# Side-chain swaps in a nanobody designed against GDP-mannose 4,6-dehydratase

The target is GDP-mannose 4,6-dehydratase from a Chloroflexota bacterium.

Target sequence: MTEKFLVTGGAGFTGSHLCEKLVHNGHHVVAIDDLSTGRLENIQHLRPLPNFQFVRETITNLQVLDHLTSEADIVVHR

Starting nanobody, numbered sequentially along the chain: QVQLVESGGGLVQAGGSLRLSCAASGISVSILVVAWYRQDPGKQRALVARIYTDGSTRYDDSVKGRFTISRDNAKNTVHLQMNSLKPEDTAVYYCNAVDLDTVDFYWGQGTQVTVSS

Predicted complex (target, then binder):
Amino acid sequence: MTEKFLVTGGAGFTGSHLCEKLVHNGHHVVAIDDLSTGRLENIQHLRPLPNFQFVRETITNLQVLDHLTSEADIVVHR
Amino acid sequence: QVQLVESGGGLVQAGGSLRLSCAASGISVSILVVAWYRQDPGKQRALVARIYTDGSTRYDDSVKGRFTISRDNAKNTVHLQMNSLKPEDTAVYYCNAVDLDTVDFYWGQGTQVTVSS
């Protein structure tokens, strides 16, 4: 069963491990992170995968956040 | 050990009602995103209804206005009230839960719903 996840803070330490788990379980994952504390290296191995997308953006950009949320089945905040 | 057990399925005539229950043990339903899925032979499981931890809900368009998902924290159960049933609603219904802290998924064994004309 495949779900679409939006993970905020997805390039952070805990967020990236969560993204890993979800991707490897066959779910579609969009990670949003402005990289203020998150690090791109935490998710670099996921970026080539067809079921992972990274959006470099702040969650205060409500236009982007609302769009990503509308496309997601489940939102996880980290 | 977390378990989900569905009940309430059965045979019902078109236009009738059923109430499905998903009883959780080993975890509180109050912290879970809980959903009902249906499975038709040869197809993947499809979302019917979902209830989020904040109490908000989503429904498949085919069941809007006829089905209602609800959470009963005191009984540690989630229900699917199925009204105005149609033969097209015939399927195996599964309870699914997601713990957002661990991102662990739990599934029940399914309950058969059969709607006769």
């Amino acid at each position: 069963m495949t779900e679409k996840f939006l993970v905020t803070g997805g390039a952070g330490f805990t967020g990236s491990h969560l993204c890993e788990k979800l991707v490897h379980n066959g779910h579609h994952v969009v990670a949003i992170d402005d990289l203020s504390t998150g690090r791109l290296e935490n998710i670099q191995h996921l970026r080539p995968l067809p079921n992972f997308q990274f959006v470099r953006e702040t969650i205060t950009n409500l236009q982007v956040l609302d769009h990503l949320t509308s496309e997601a089945d489940i939102v996880v905040h980290r | 050990q977390v378990q989900l057990v569905e009940s309430g399925g059965g045979l019902v005539q078109a236009g009738g009602s059923l109430r499905l229950s998903c009883a959780a043990s080993g975890i509180s339903v109050s912290i879970l995103v809980v959903a009902w899925y249906r499975q038709d032979p040869g197809k993947q499981r499809a979302l019917v209804a979902r209830i989020y931890t904040d109490g908000s809900t989503r429904y498949d368009d085919s069941v809007k206005g006829r089905f209602t998902i609800s959470r009963d924290n005191a009984k540690n159960t989630v229900h699917l009230q199925m009204n105005s049933l149609k033969p097209e609603d015939t399927a195996v219904y599964y309870c699914n839960a997601v713990d957002l802290d661990t991102v662990d998924f739990y599934w029940g064994q399914g309950t058969q719903v059969t709607v006769s004309s």

All structures and binding effects described here are computed, not measured.

## 1. Thr102Ile

Thr102Ile, in the nanobody's CDR3, ranks worse than the starting sequence, which remains the working design. The backbone hydrogen bond to target Lys21 survives, but neighbouring Val103 loses its packing against target Leu22. New contacts from binder Arg50, Val98 and Val103 evidently do not compensate. A small polar residue may suit this spot better than a hydrophobic one.

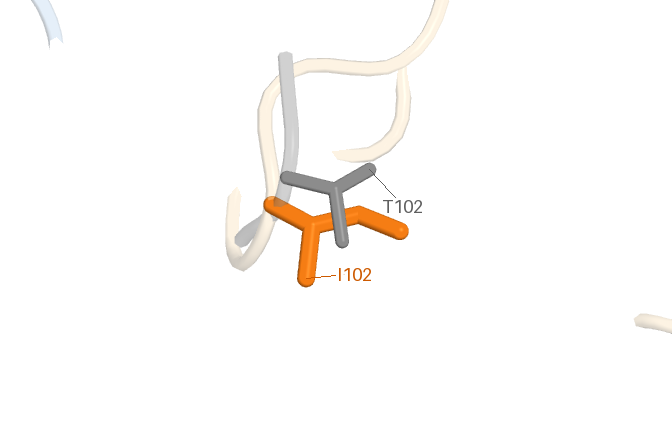
Thr102Ile, with the old side chain in gray and the new one in orange; target residues, blue in these close-ups, are too distant to appear here. Throughout, dashed lines are the polar contacts of just the one model drawn; the description keeps to bonds found in a majority of the models.

## 2. Tyr52Arg

Tyr52Arg, in CDR2, is predicted to bind far worse. Tyrosine hydrogen-bonds to the backbone of target Asp73, whereas the variant has no reliable bound arrangement. A positive charge near that aspartate seems a poor substitute for the rigid ring and its hydroxyl.

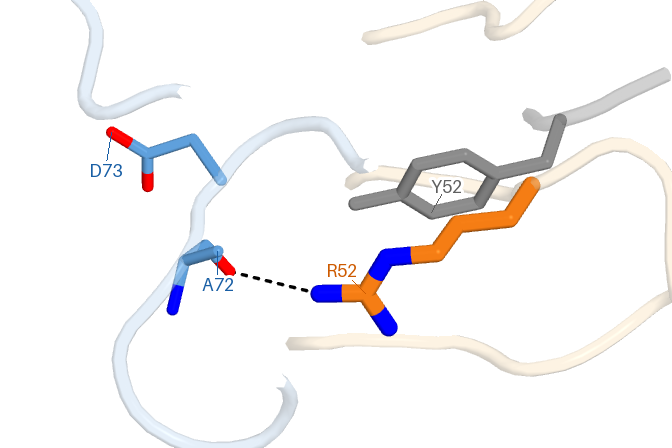
Tyr52Arg beside target Ala72 and Asp73.

## 3. Tyr52Val

With Tyr52Val, the modelled interaction gets much weaker, and the nanobody cannot be placed with confidence. Valine is short and has no side-chain donor for the target's Asp73 backbone. Both replacements suggest that this position depends on tyrosine's shape and hydrogen bond together.

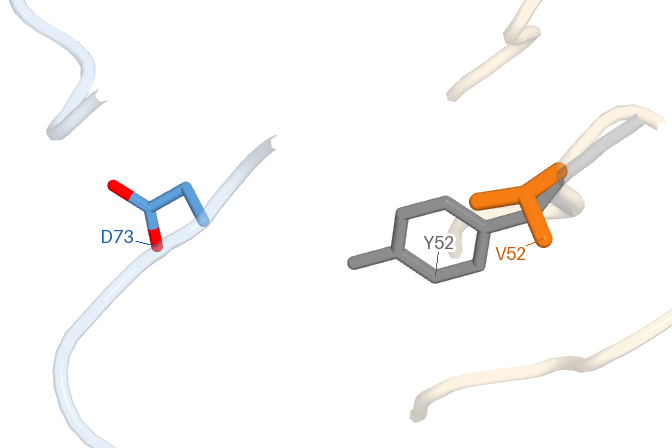
Tyr52Val overlaid on the earlier design's pose, with target Asp73.

## 4. Arg50Phe

Arg50Phe, also in CDR2, is expected to reduce affinity sharply. Arginine forms a salt bridge with Glu3, in the target's N-terminal loop, and a neutral ring cannot pair with that carboxylate. No dependable pose emerges.

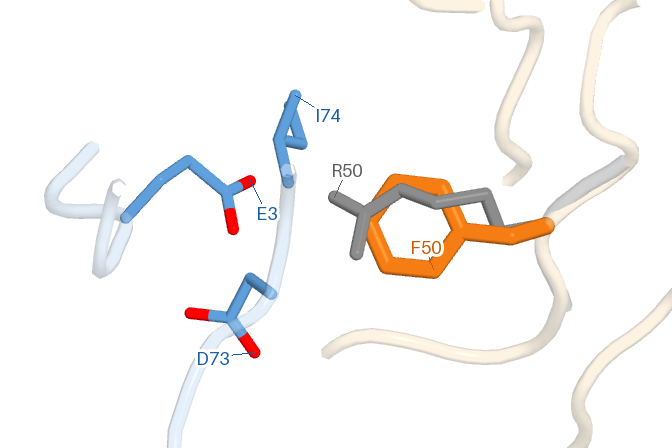
Arg50Phe overlaid on the earlier design's pose, with target Glu3, Asp73 and Ile74.

## 5. Arg50His

Arg50His ranks far worse, again with an uncertain pose. Histidine is polar, but it is shorter than arginine and mostly uncharged at neutral pH. Polarity alone apparently cannot replace the salt bridge to target Glu3.

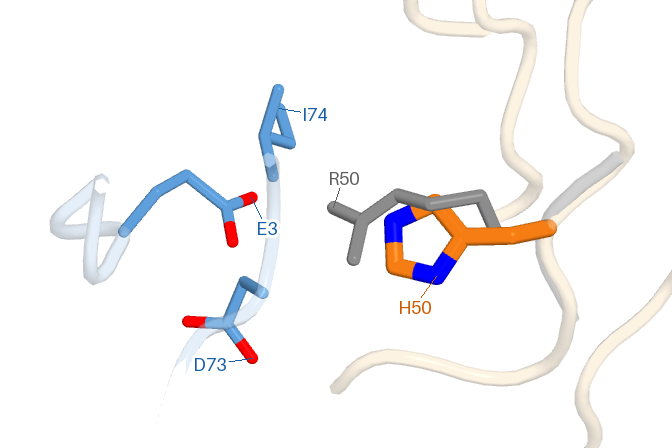
Arg50His overlaid on the earlier design's pose, with target Glu3, Asp73 and Ile74.

## 6. Asp101Asn

Asp101Asn, in CDR3, is predicted to boost binding, and this variant becomes the working design. Both residues hydrogen-bond to target Arg78 through their own backbone, so the swap removes a charge without costing a salt bridge. Binder Val103 trades packing on target Phe5 for Lys21, and binder Phe105 now rests against target Glu3. The neutral amide may let the loop settle more favorably.

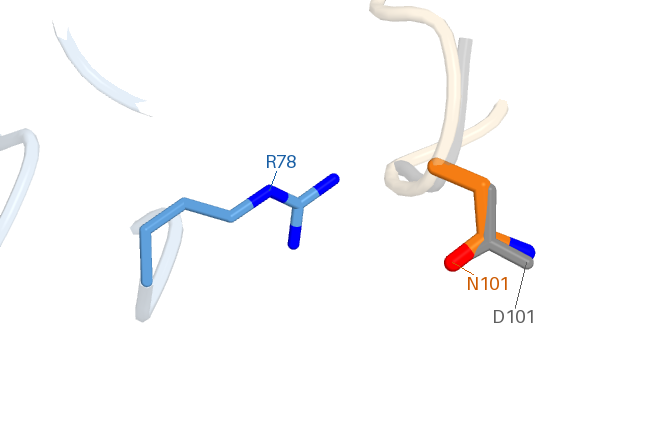
Asp101Asn beside target Arg78.

## 7. Leu100Thr

The CDR3 swap Leu100Thr is predicted to diminish binding and is dropped. Leucine's backbone hydrogen bond to target Arg78 disappears, and threonine only grazes Ile74, Val76 and Arg78. The shorter, polar side chain probably holds the loop less well against this hydrophobic target strand.

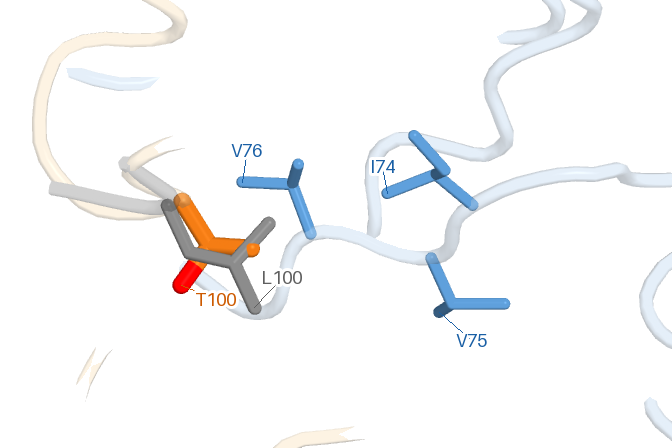
Leu100Thr beside target Ile74, Val75 and Val76.

## 8. Phe105Tyr

Phe105Tyr, in CDR3, is expected to enhance affinity and joins Asp101Asn in the working design. The ring keeps its packing against target Glu3, Phe5 and His27, while gaining contact with Met1 and a hydrogen bond to Glu3. The likely benefit is that the added hydroxyl finds a polar partner without sacrificing the aromatic fit.

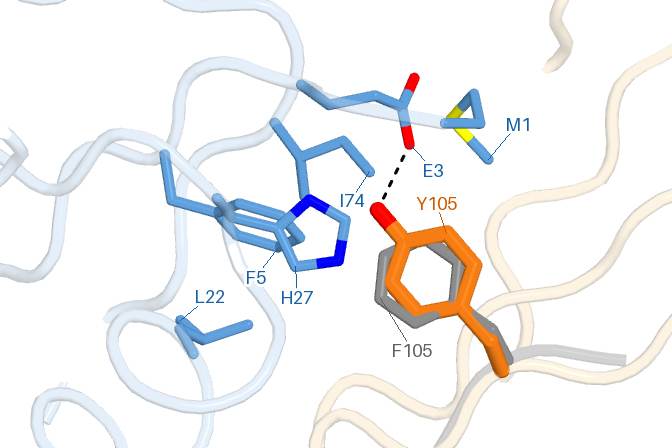
Phe105Tyr among target Met1, Glu3, Phe5, Leu22, His27 and Ile74.

## 9. Arg50Leu

Arg50Leu is predicted to bind far worse than the working design and yields no convincing complex. Like phenylalanine and histidine, leucine cannot reproduce the salt bridge to target Glu3. The common thread appears to be the loss of a long, positively charged side chain.

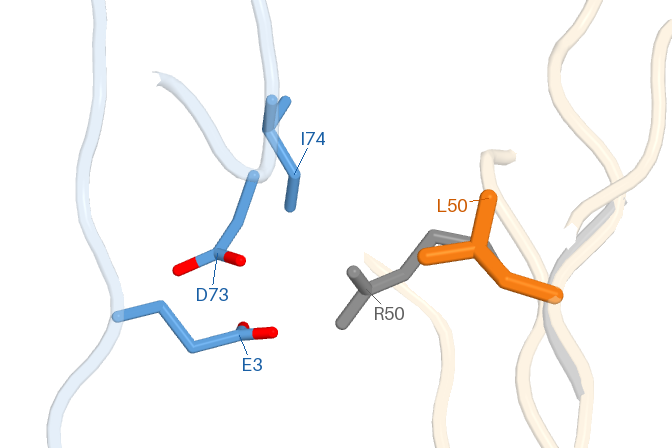
Arg50Leu overlaid on the earlier design's pose, with target Glu3, Asp73 and Ile74.

## 10. Arg58Ser, Asn96Ile, Leu100Phe and Thr102Asn

Combining Arg58Ser in CDR2 with Asn96Ile, Leu100Phe and Thr102Asn in CDR3 ranks far worse and leaves the pose unresolved. In the working design, Arg58 only brushes target Ala72 and Asp73, and Asn96 only brushes Met1. Leu100 and Thr102 make backbone hydrogen bonds to target Arg78 and Lys21, respectively. Disturbing that stretch of CDR3 is a plausible cause, but no individual swap can be blamed.

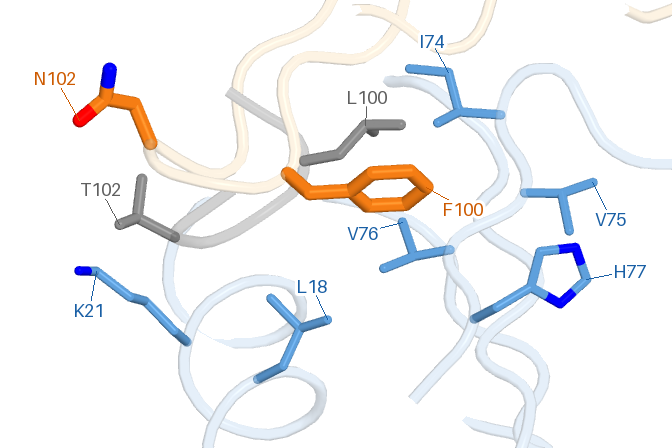
Leu100Phe and Thr102Asn with target Leu18, Lys21, Ile74, Val75, Val76 and His77.

## 11. Val34Thr

Val34Thr, in CDR1, leaves predicted binding essentially unchanged, so the working design keeps valine. The two side chains are similar in shape, and neither makes lasting contact with the target.

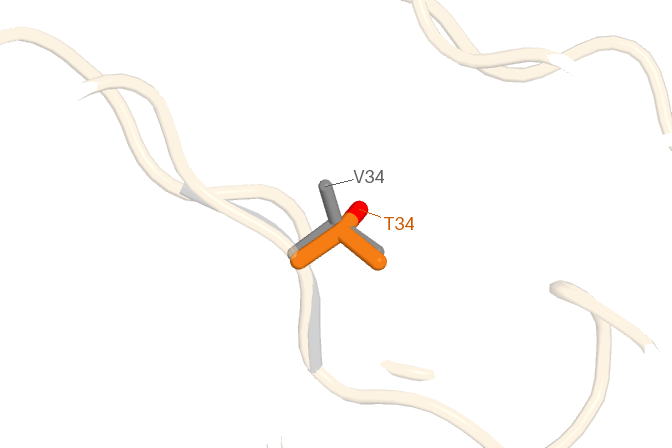
Val34Thr, with no target residue near enough to be drawn.

## 12. Asp104Phe

The modelled interaction gets much weaker with Asp104Phe, in CDR3. Aspartate forms a salt bridge with Lys21 on a target helix, while the phenylalanine variant has no trustworthy pose. Replacing the lysine's charged partner with a bulky, neutral ring probably removes an anchor for the loop.

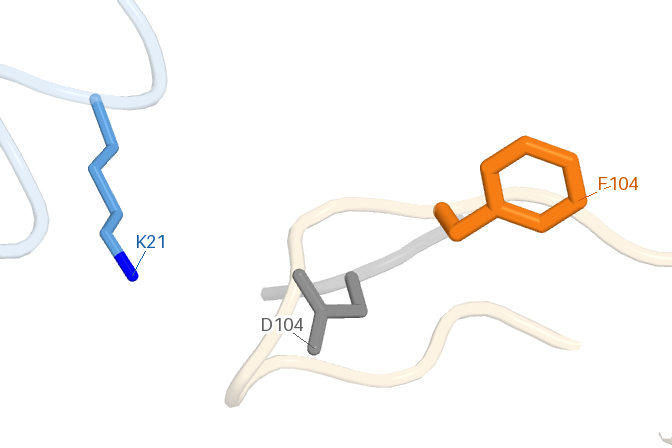
Asp104Phe beside target Lys21.

## 13. Ser28Ala, Ile31Leu, Leu32Phe and Val34Thr

Together, the CDR1 swaps Ser28Ala, Ile31Leu, Leu32Phe and Val34Thr rank better, and all are carried into the working design. None of these positions touches the target consistently, before or after, although binder Arg50 gains packing against target Ile74. The effect may be indirect, through the shape of the loops, but the contacts do not establish a cause. Val34Thr was neutral alone, and the other swaps are not tested separately.

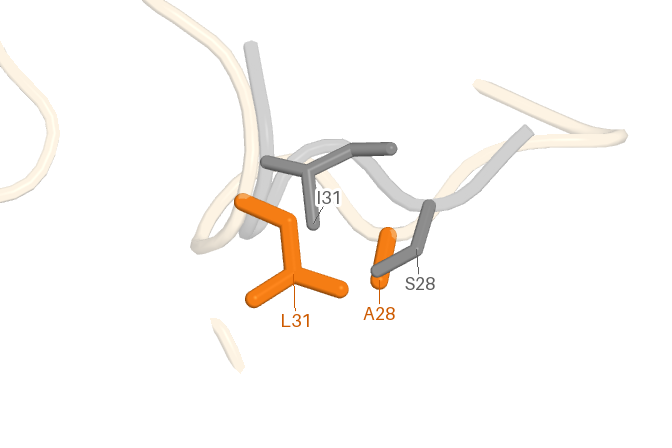
Ser28Ala and Ile31Leu, with no target residue within drawing range.

## 14. Arg58Glu, Val103Ile, Asp104Ser and Tyr105Leu

The variant with Arg58Glu, Val103Ile, Asp104Ser and Tyr105Leu is expected to reduce affinity greatly, and its placement is uncertain. In the working design, Arg58 hydrogen-bonds to the backbone of target Ala72, and Val103 packs against Lys21 and Leu22. Asp104 pairs with target Lys21, while Tyr105 supplies aromatic packing and a hydrogen bond to Glu3. The swaps reverse one charge, remove another and discard the ring, so several losses could contribute.

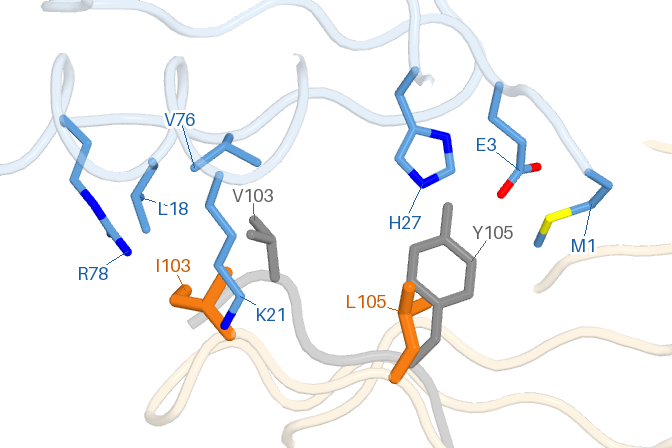
Val103Ile and Tyr105Leu overlaid on the earlier design's pose, with target Met1, Glu3, Leu18, Lys21, His27, Val76 and Arg78.

## 15. Leu100Trp

Leu100Trp ranks far worse and gives no well-defined complex. The large indole may crowd the target strand and displace the backbone that hydrogen-bonds to Arg78. Since the smaller threonine also fares worse, the position seems to favor a medium-sized hydrophobic residue.

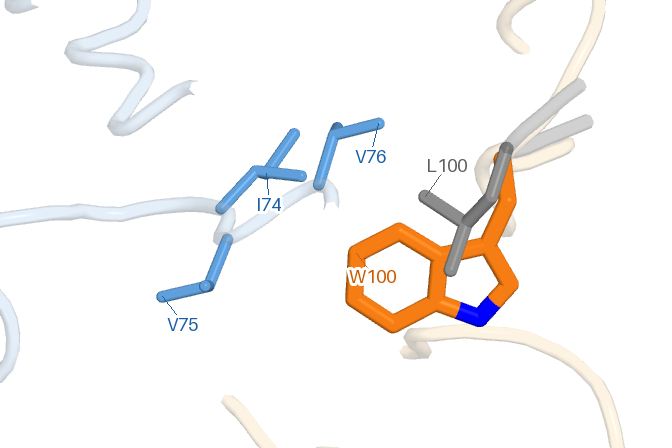
Leu100Trp beside target Ile74, Val75 and Val76.

## 16. Val98Met

Val98Met, in CDR3, is predicted to diminish binding severely and is discarded. Both residues pack against target Ile74, so the contacts do not explain the drop. Methionine's extra length and flexibility may fit poorly where compact valine sits.

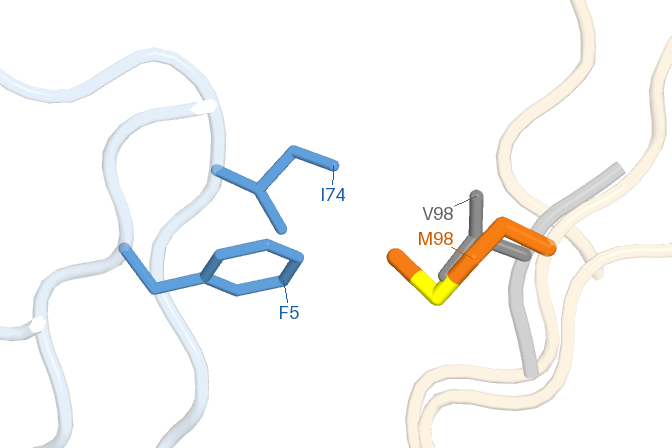
Val98Met beside target Phe5 and Ile74.

## What the predictions favor

The best design is the variant from section 13, carrying Ser28Ala, Ile31Leu, Leu32Phe, Val34Thr, Asp101Asn and Phe105Tyr. It is predicted to bind far better than the starting nanobody, with a confidently modelled interface.

Final sequence: QVQLVESGGGLVQAGGSLRLSCAASGIAVSLFVTAWYRQDPGKQRALVARIYTDGSTRYDDSVKGRFTISRDNAKNTVHLQMNSLKPEDTAVYYCNAVDLNTVDYYWGQGTQVTVSS

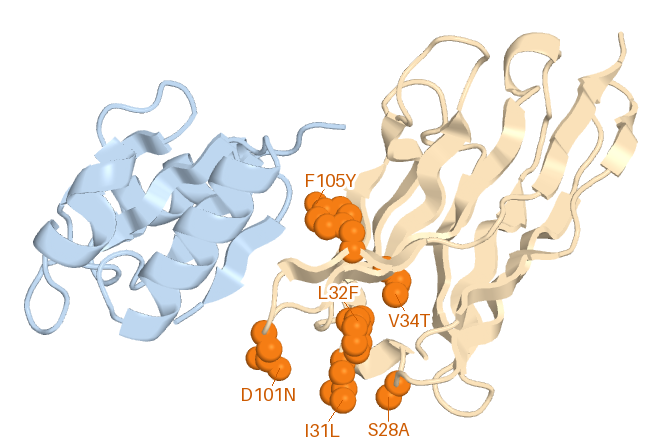
The final complex, with the target in pale blue, the binder in pale orange and the side chains that differ from the start as orange spheres.

The predictions favor a binder that meets target Glu3 and Lys21 with opposite charges, here Arg50 and Asp104. Around the target's N-terminus, they favor aromatic residues: Tyr105 and framework Tyr37 both pack against Met1 and hydrogen-bond to Glu3, and framework Trp107 adds packing on Met1. Binder Tyr52 and Arg58 hydrogen-bond to the target backbone at Asp73 and Ala72.

In CDR3, the favored pattern is compact valine at 98 against target Ile74 and at 103 against Lys21 and Leu22. Between them, medium-sized Leu100, neutral Asn101 and small, polar Thr102 make backbone hydrogen bonds to target Arg78 and Lys21. The predictions argue against removing either salt bridge, replacing Tyr52, or putting bulkier hydrophobic residues at binder positions 98, 100 and 102.